The target was an HPt domain-containing protein from Spirochaetota.

Target sequence: MDANDIFKGMEGIRKEYLINILEQGEKIKTLFLDGNIQNHLPEIRTFAHQISGSGSSYGFEFITEAGRSISSGVKNEEYQDTLKIIQNLLVKIKETVKTL

Starting binder sequence: MSEEAERLREVAKKLRGQLSEEDIREIKRKFISQFSLEKMMKLVEFLVAVANGDDAAIDEAVKEIENLDFDPFDIDALDKFIEALE

Structure prediction before any mutation:
Amino acid sequence: MDANDIFKGMEGIRKEYLINILEQGEKIKTLFLDGNIQNHLPEIRTFAHQISGSGSSYGFEFITEAGRSISSGVKNEEYQDTLKIIQNLLVKIKETVKTL
Amino acid sequence: MSEEAERLREVAKKLRGQLSEEDIREIKRKFISQFSLEKMMKLVEFLVAVANGDDAAIDEAVKEIENLDFDPFDIDALDKFIEALE
Repeated sequence: MDANDIFKGMEGIRKEYLINILEQGEKIKTLFLDGNIQNHLPEIRTFAHQISGSGSSYGFEFITEAGRSISSGVKNEEYQDTLKIIQNLLVKIKETVKTL
Repeated sequence: MSEEAERLREVAKKLRGQLSEEDIREIKRKFISQFSLEKMMKLVEFLVAVANGDDAAIDEAVKEIENLDFDPFDIDALDKFIEALE
């Protein structure tokens, strides 16, 4: 078994990362649209912390920046602005995946 | 040797030659958003070494992981997830 096959090279892992964040982000968006945001704050904070910590290392500074903005928006109870940040993030991820 | 390195060596001892390719891919999917790219690369190298039963590669991978400052909570989460796969 070869690590390069599992890792799928640098472009492969970067694309896999984007798809993973897109899937998680779509779920997070649903939590905002559902209107039960208060019941899901820990899950949203975890998502924000993870992407802010990982995004730049995969070459996606816009993901790290989005994570920081989501964390700030949740902390300040700016949920409509935070939803807009999430929606814009998902659009940019979809566009970026097409370029890989 | 750090406590994190000892825990990884215990994981290796338990699973030496027993990890499947699919097990490794499941671990990758679980942690890809949580770990930096560098940490993911070294984690996969470690898991492949364990799956191959390659003691020299295991030793080298553990040393490289020590250099990356994995959080003790990251190693604990990994260990627990691997146990759940078995």

Every structure and binding outcome here was predicted by computation, with no laboratory measurement behind it.

Trial 1 combined L19V+I32N+S33I+N52Y and scored far below the starting design, which remained the baseline. The binder's Ile32, on helix 2, had rested against the target's Ile13, Glu16, Tyr17, Asn20 and Tyr58. Asparagine gave up that packing, hydrogen-bonding to target Asn20 and keeping the backbone bond to Tyr58. Next door, Ile33 traded serine's hydrogen bond to target Gln24 for broader packing. Tyr52 retained a bond to the target's Met1 backbone, and Val19 made no lasting contact. Putting a polar amide on a largely hydrophobic patch was a plausible cost, though no mutation was tested separately.

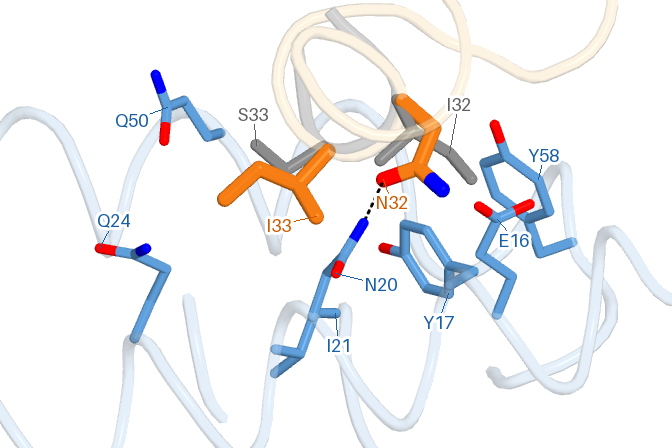
S33I and I32N near the target's Tyr17, Asn20, Gln24 and Tyr58, with old side chains in gray, new ones in orange and target residues in blue. In every panel, a dashed line is a polar contact in that particular model; some don't hold up in repeat predictions, and the text doesn't count them.

In trial 2, L19W+S33N+L37W+A51M was predicted to impair binding severely, and the binder could no longer be placed reliably. Its Leu37, on helix 3, had fitted against the target's Met10, Ser57 and Tyr58, while its Ala51 had touched target Met1. Larger side chains may have crowded these sites, but without a trustworthy structure this was conjecture.

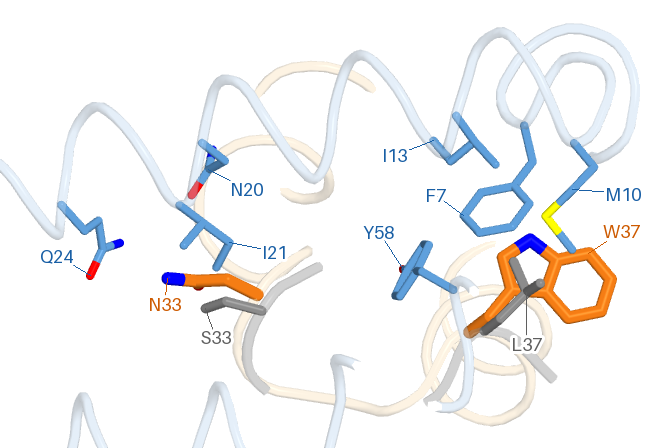
L37W and S33N with the target's Phe7, Met10, Ile13, Gln24 and Tyr58.

Trial 3, K28F, scored level with the baseline and was not kept. Lys28, on the binder's helix 2, had formed a salt bridge with target Glu16. Phenylalanine instead lay against the target's Phe7, Ile13 and Glu16, and neighbouring contacts rearranged. Nonpolar packing apparently compensated for the missing charge pair.

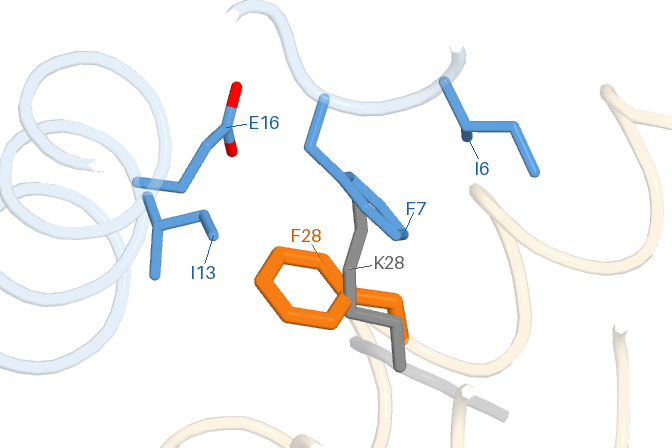
K28F among the target's Ile6, Phe7, Ile13 and Glu16.

Q34K, in trial 4, underperformed in silico. Gln34, in the binder loop between helices 2 and 3, had leaned on target Gln50, whereas lysine found no stable partner. The long, charged side chain may have been better accommodated in water.

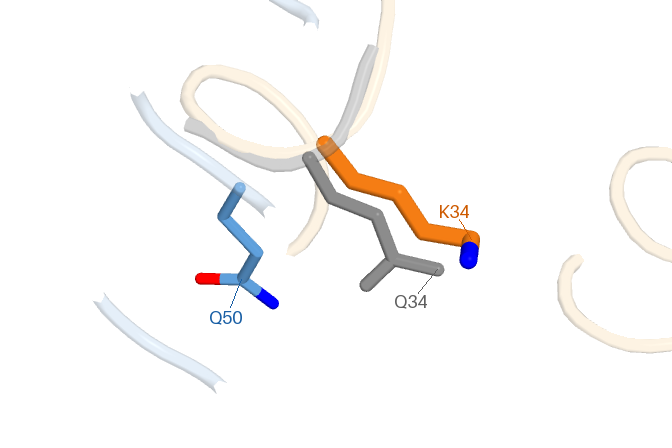
Q34K beside the target's Gln50.

Trial 5 tested K28N, a large predicted loss. Asparagine only grazed the target's Met10 and Glu16, and binder Val44 lost contact with target Ile6. Phenylalanine had also removed the salt bridge, at no evident cost, so the likelier problem was a short polar group beside a hydrophobic surface, offering neither charge pairing nor nonpolar packing.

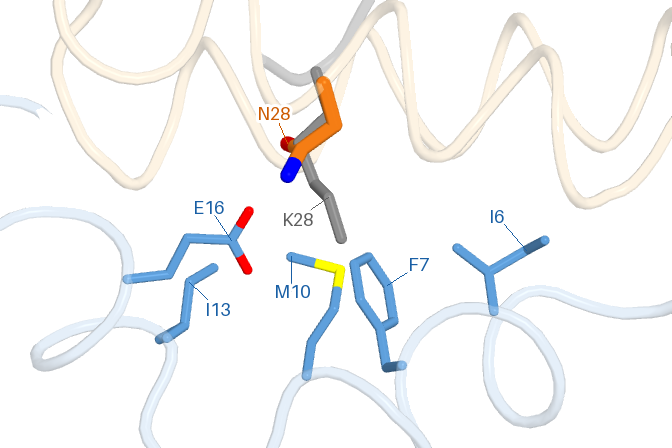
K28N with the target's Phe7, Met10, Ile13 and Glu16.

With M41F, trial 6 scored below the baseline. Both side chains at this helix 3 position of the binder touched target Phe7, so the contacts did not explain the drop. A rigid ring may have fitted less comfortably than flexible methionine.

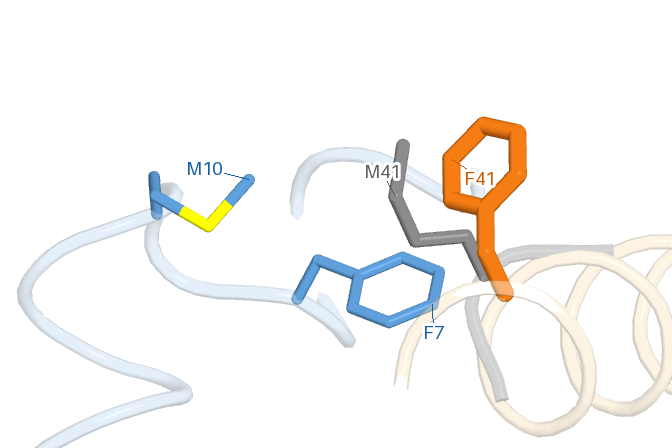
M41F next to the target's Phe7 and Met10.

Trial 7 introduced M40E and was predicted to impair binding greatly, leaving no dependable model of the complex. The binder's Met40 had only brushed the target's Phe7 and Tyr58. Even so, a carboxylate is costly to shield from water, and placing one here may have disturbed either the interface or the binder's own packing.

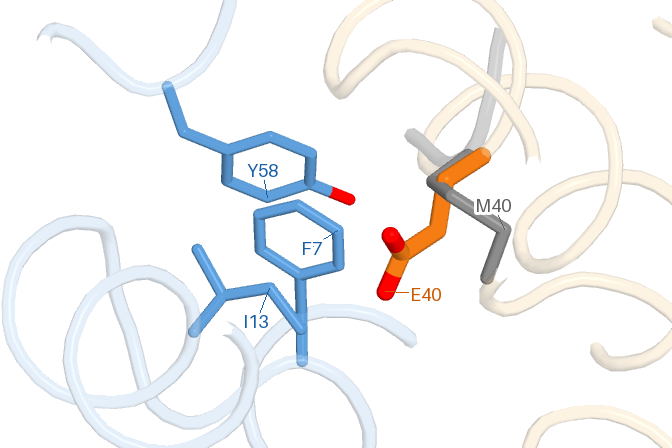
M40E, with the variant laid onto the earlier design's pose, near the target's Phe7, Ile13 and Tyr58.

R25I+M41D+E45V+V48Y made up trial 8 and underperformed badly in silico. The binder shifted, and none of the new side chains held a contact. Previously, its Arg25 had met target Ile6, its Met41 had met Phe7, and its Val48 had covered Met1, Asp2 and Ala3, with Glu45 at the margin. The binder's Glu21 and Ile24 also slipped off target Met1. The hold on the target's N-terminal region thus loosened, although the responsible mutation could not be singled out.

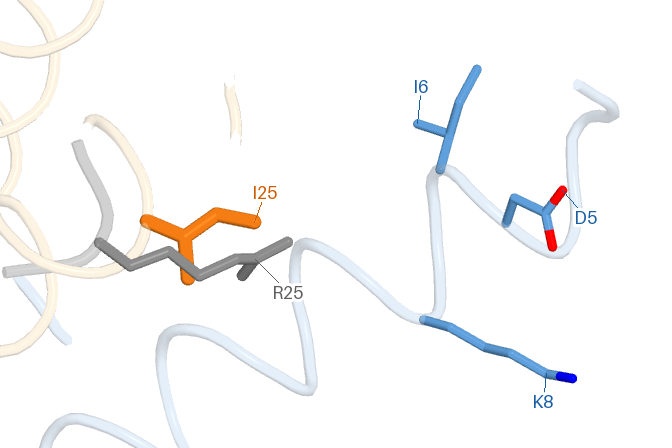
R25I near the target's Asp5, Ile6 and Lys8.

Trial 9, Q34E, was a predicted loss. Glutamate still lay against target Gln50, as the similarly shaped glutamine had. Since lysine had also scored lower, this binder position seemed to prefer a neutral amide to either charge.

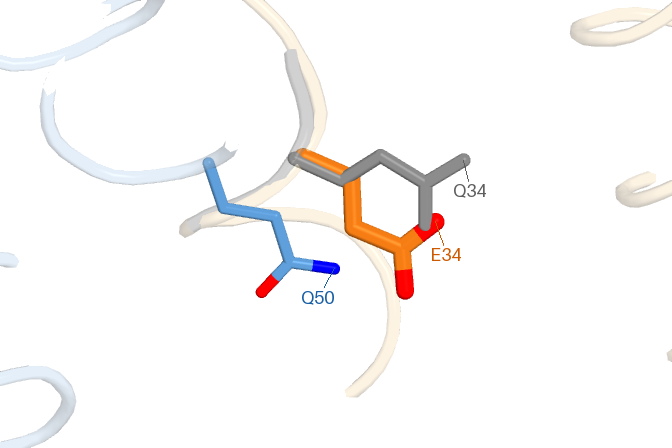
Q34E beside the target's Gln50.

In trial 10, E21M+K28Y+S36W+L37I scored far below the baseline, and no convincing arrangement on the target emerged. The mutations altered binder Glu21, which had touched the target's Met1 and Ile6, removed the Lys28 salt bridge, and put a bulky ring where Ser36 had skimmed the target's Ser57 and Tyr58. Isoleucine also branches closer to the backbone than leucine, so it need not have fitted the site of Leu37. Any of these could have contributed.

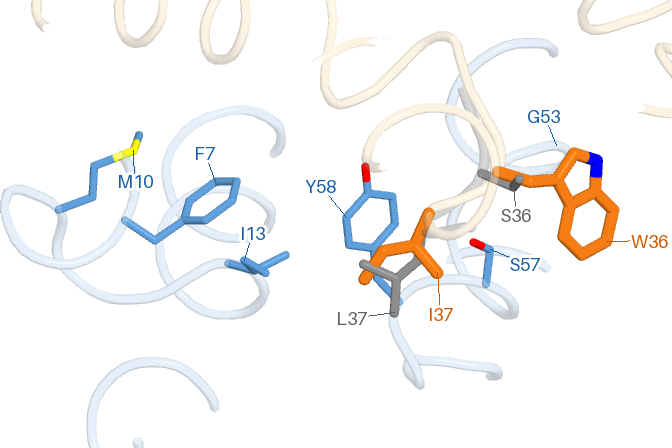
L37I and S36W with the target's Met10, Gly53, Ser57 and Tyr58.

R25D, in trial 11, left predicted binding essentially unchanged and was not adopted. Aspartate lost the contact that binder Arg25 had made with target Ile6, and binder Glu21 left target Met1. Tolerance of a charge reversal suggested that these peripheral contacts contributed little.

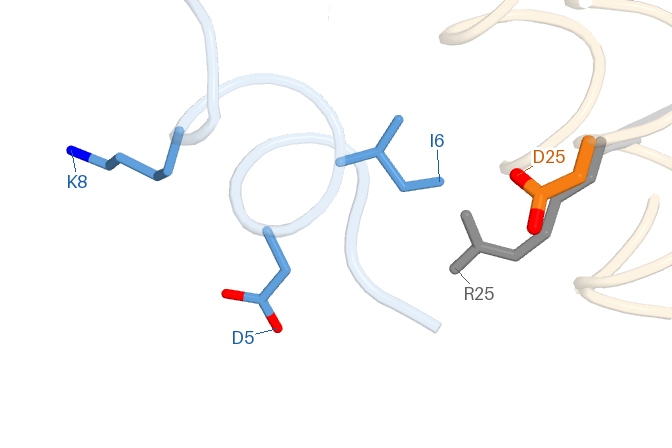
R25D near the target's Asp5, Ile6 and Lys8.

Trial 12 tested L15K, which outperformed the starting design in silico and became the baseline. Neither leucine nor lysine at this position on the binder's helix 1 engaged the target. Elsewhere, binder Ser33 gained packing against the target's Tyr17 and Ile21. The effect was presumably indirect, and the contacts did not reveal its cause.

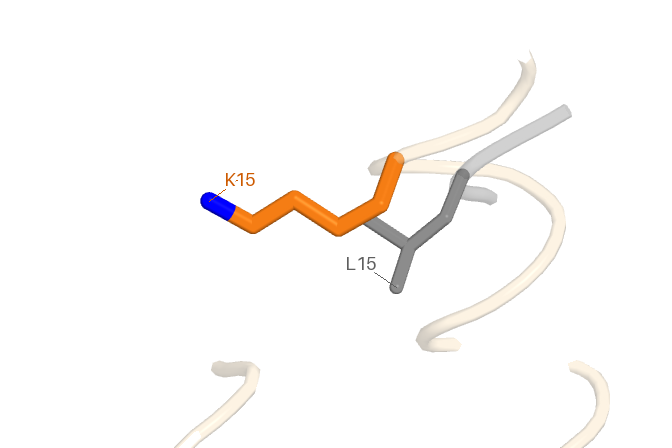
L15K, with no target residue close enough to be drawn.

F73Y, added in trial 13, was a predicted gain and joined L15K in the baseline. Phe73, on the binder's helix 5, had rested on target His49. Tyrosine kept that contact and also reached Thr46. Its hydroxyl extends the ring and makes the tip more polar, which plausibly suited these polar neighbours. Meanwhile, binder Ser33 settled against target Asn20 and lost its hydrogen bond to Gln24.

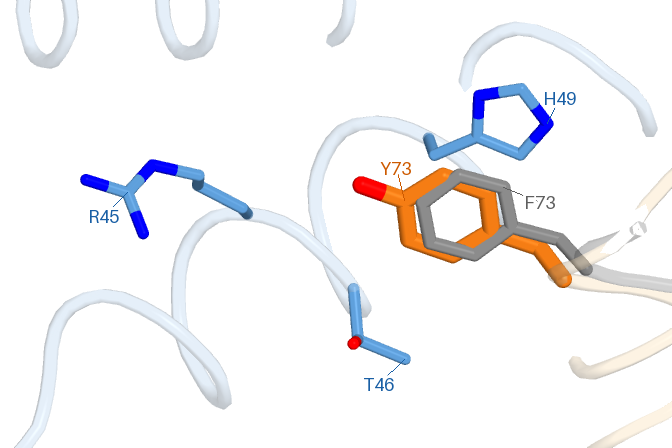
F73Y with the target's Arg45, Thr46 and His49.

Trial 14, A57G, made no appreciable difference to the prediction, so the baseline stood. This position on the binder's helix 4 had no lasting target contact with either residue. Glycine usually destabilizes helices, but no penalty was apparent here.

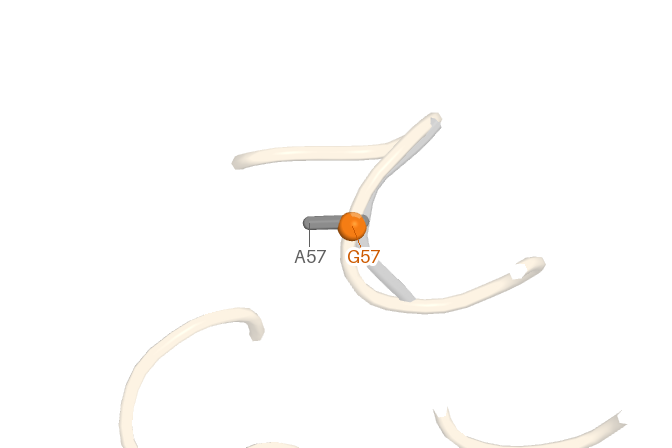
A57G, with no target residue near enough to be shown.

Trial 15 brought together K28A+S33Y+N52E+A57G, which was predicted to improve binding, and all four mutations entered the baseline. Binder Ser33 had by then been touching the target's Tyr17, Asn20 and Ile21. Tyrosine extended this to Gln24, Phe47 and Gln50, and its backbone hydrogen-bonded to target Ser54. A large ring with a polar tip seemed well matched to this mixed surface between two target helices.

Binder Ala28 kept a contact with target Phe7 but gave up the salt bridge to Glu16, which binder Arg29 took over. Glu52 preserved asparagine's hydrogen bond to the target's Met1 backbone, and Gly57 stayed clear of the interface. Tyr33 offered the most obvious structural explanation, but only A57G had been tried alone, so the credit belonged to the combination.

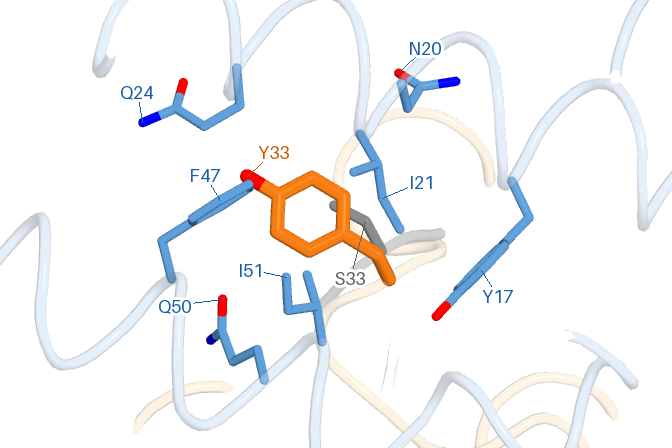
S33Y among the target's Tyr17, Asn20, Ile21, Gln24, Phe47 and Gln50.

In trial 16, A28W+V48Y+E52W+D71L was a large predicted loss. Binder Trp28 reached beyond target Phe7 to Ile13 and Glu16, and Tyr48 touched Met1 and Ile6 just as valine had. However, Trp52 lacked the hydrogen bond to the target's Met1 backbone, and Leu71 could not replace the bond from Asp71 to target His49. Binder Ile24 also lost the target's Met1 and Ile6. The added bulk may have pushed neighbours away while costing polar interactions.

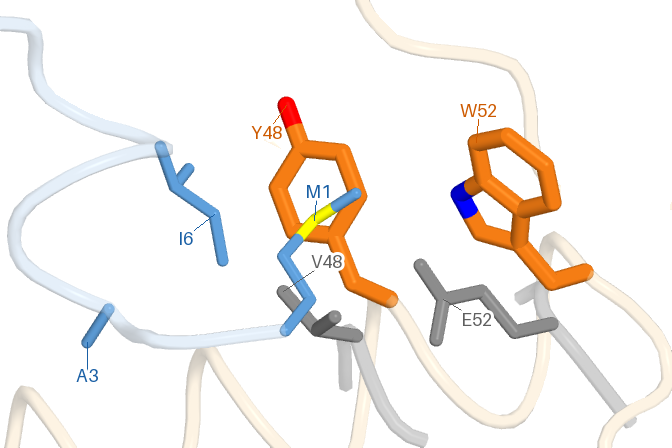
V48Y and E52W with the target's Met1, Ala3 and Ile6.

Trial 17, E21D+A28R+E45K+Y73S, scored far below the baseline and was discarded. Binder Arg28 formed a salt bridge with target Glu16 and a hydrogen bond to the Ile6 backbone, but the binder as a whole moved. Its Asp21 touched target Phe7 instead of Met1, Lys45 found no partner, and Ser73 lost the ring's packing on the target's Thr46 and His49. That last loss was a plausible contributor, given trial 13, and the new polar contacts did not rescue the combination.

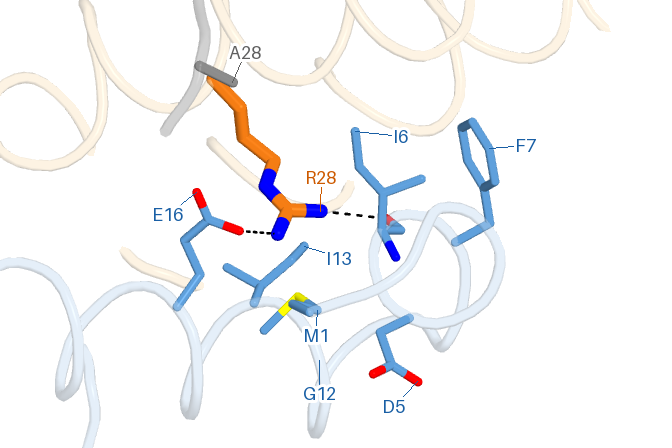
A28R with the target's Ile6, Phe7, Ile13 and Glu16.

The best design overall came from trial 15 and carried L15K+K28A+S33Y+N52E+A57G+F73Y. It scored far above the starting design, with a confidently predicted interface.

Final binder sequence: MSEEAERLREVAKKKRGQLSEEDIREIARKFIYQFSLEKMMKLVEFLVAVAEGDDAGIDEAVKEIENLDFDPYDIDALDKFIEALE

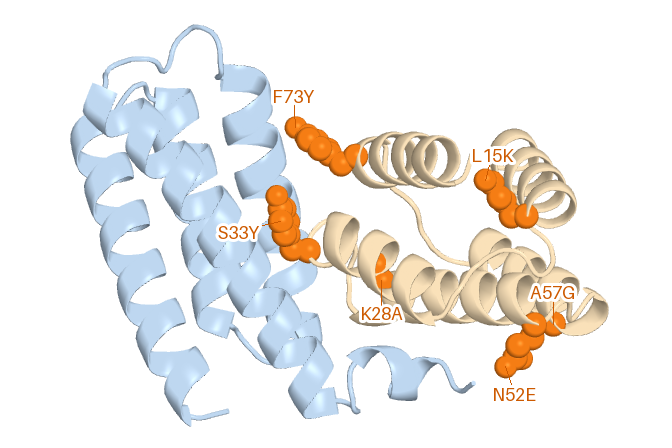
The whole final complex, with the target in pale blue, the binder in pale orange and side chains that differ from the start as orange spheres.

For this target, the predictions favored a nonpolar centre bordered by aromatic and polar contacts. Binder Ile32 and Leu37 covered the target's Phe7, Met10, Ile13 and Tyr17 between them, while their backbones hydrogen-bonded to Tyr58 and Ser57. Binder Ile24, Met41, Val44 and Val48 supplied aliphatic packing against the target's Met1, Ala3 and Ile6. Of these positions, only 41 was changed alone, and there methionine was preferred to phenylalanine.

Around that centre, the best design placed Tyr33 against the target surface from Tyr17 to Gln50, and Tyr73 against Thr46 and His49, the latter supported by a single mutation. It also kept hydrogen bonds from binder Glu52 to the target's Met1 backbone and from binder Asp71 to His49. Binder position 34 did best with neutral glutamine. Position 28 accepted lysine or phenylalanine, and alanine in a design where Arg29 paired with target Glu16. Away from the interface, lysine was favored over leucine at position 15.

The predictions argued against glutamate at binder position 40, asparagine at 28 and either charge tried at 34. Less specifically, they disfavored combinations that replaced the central aliphatic residues or introduced several bulky side chains at once.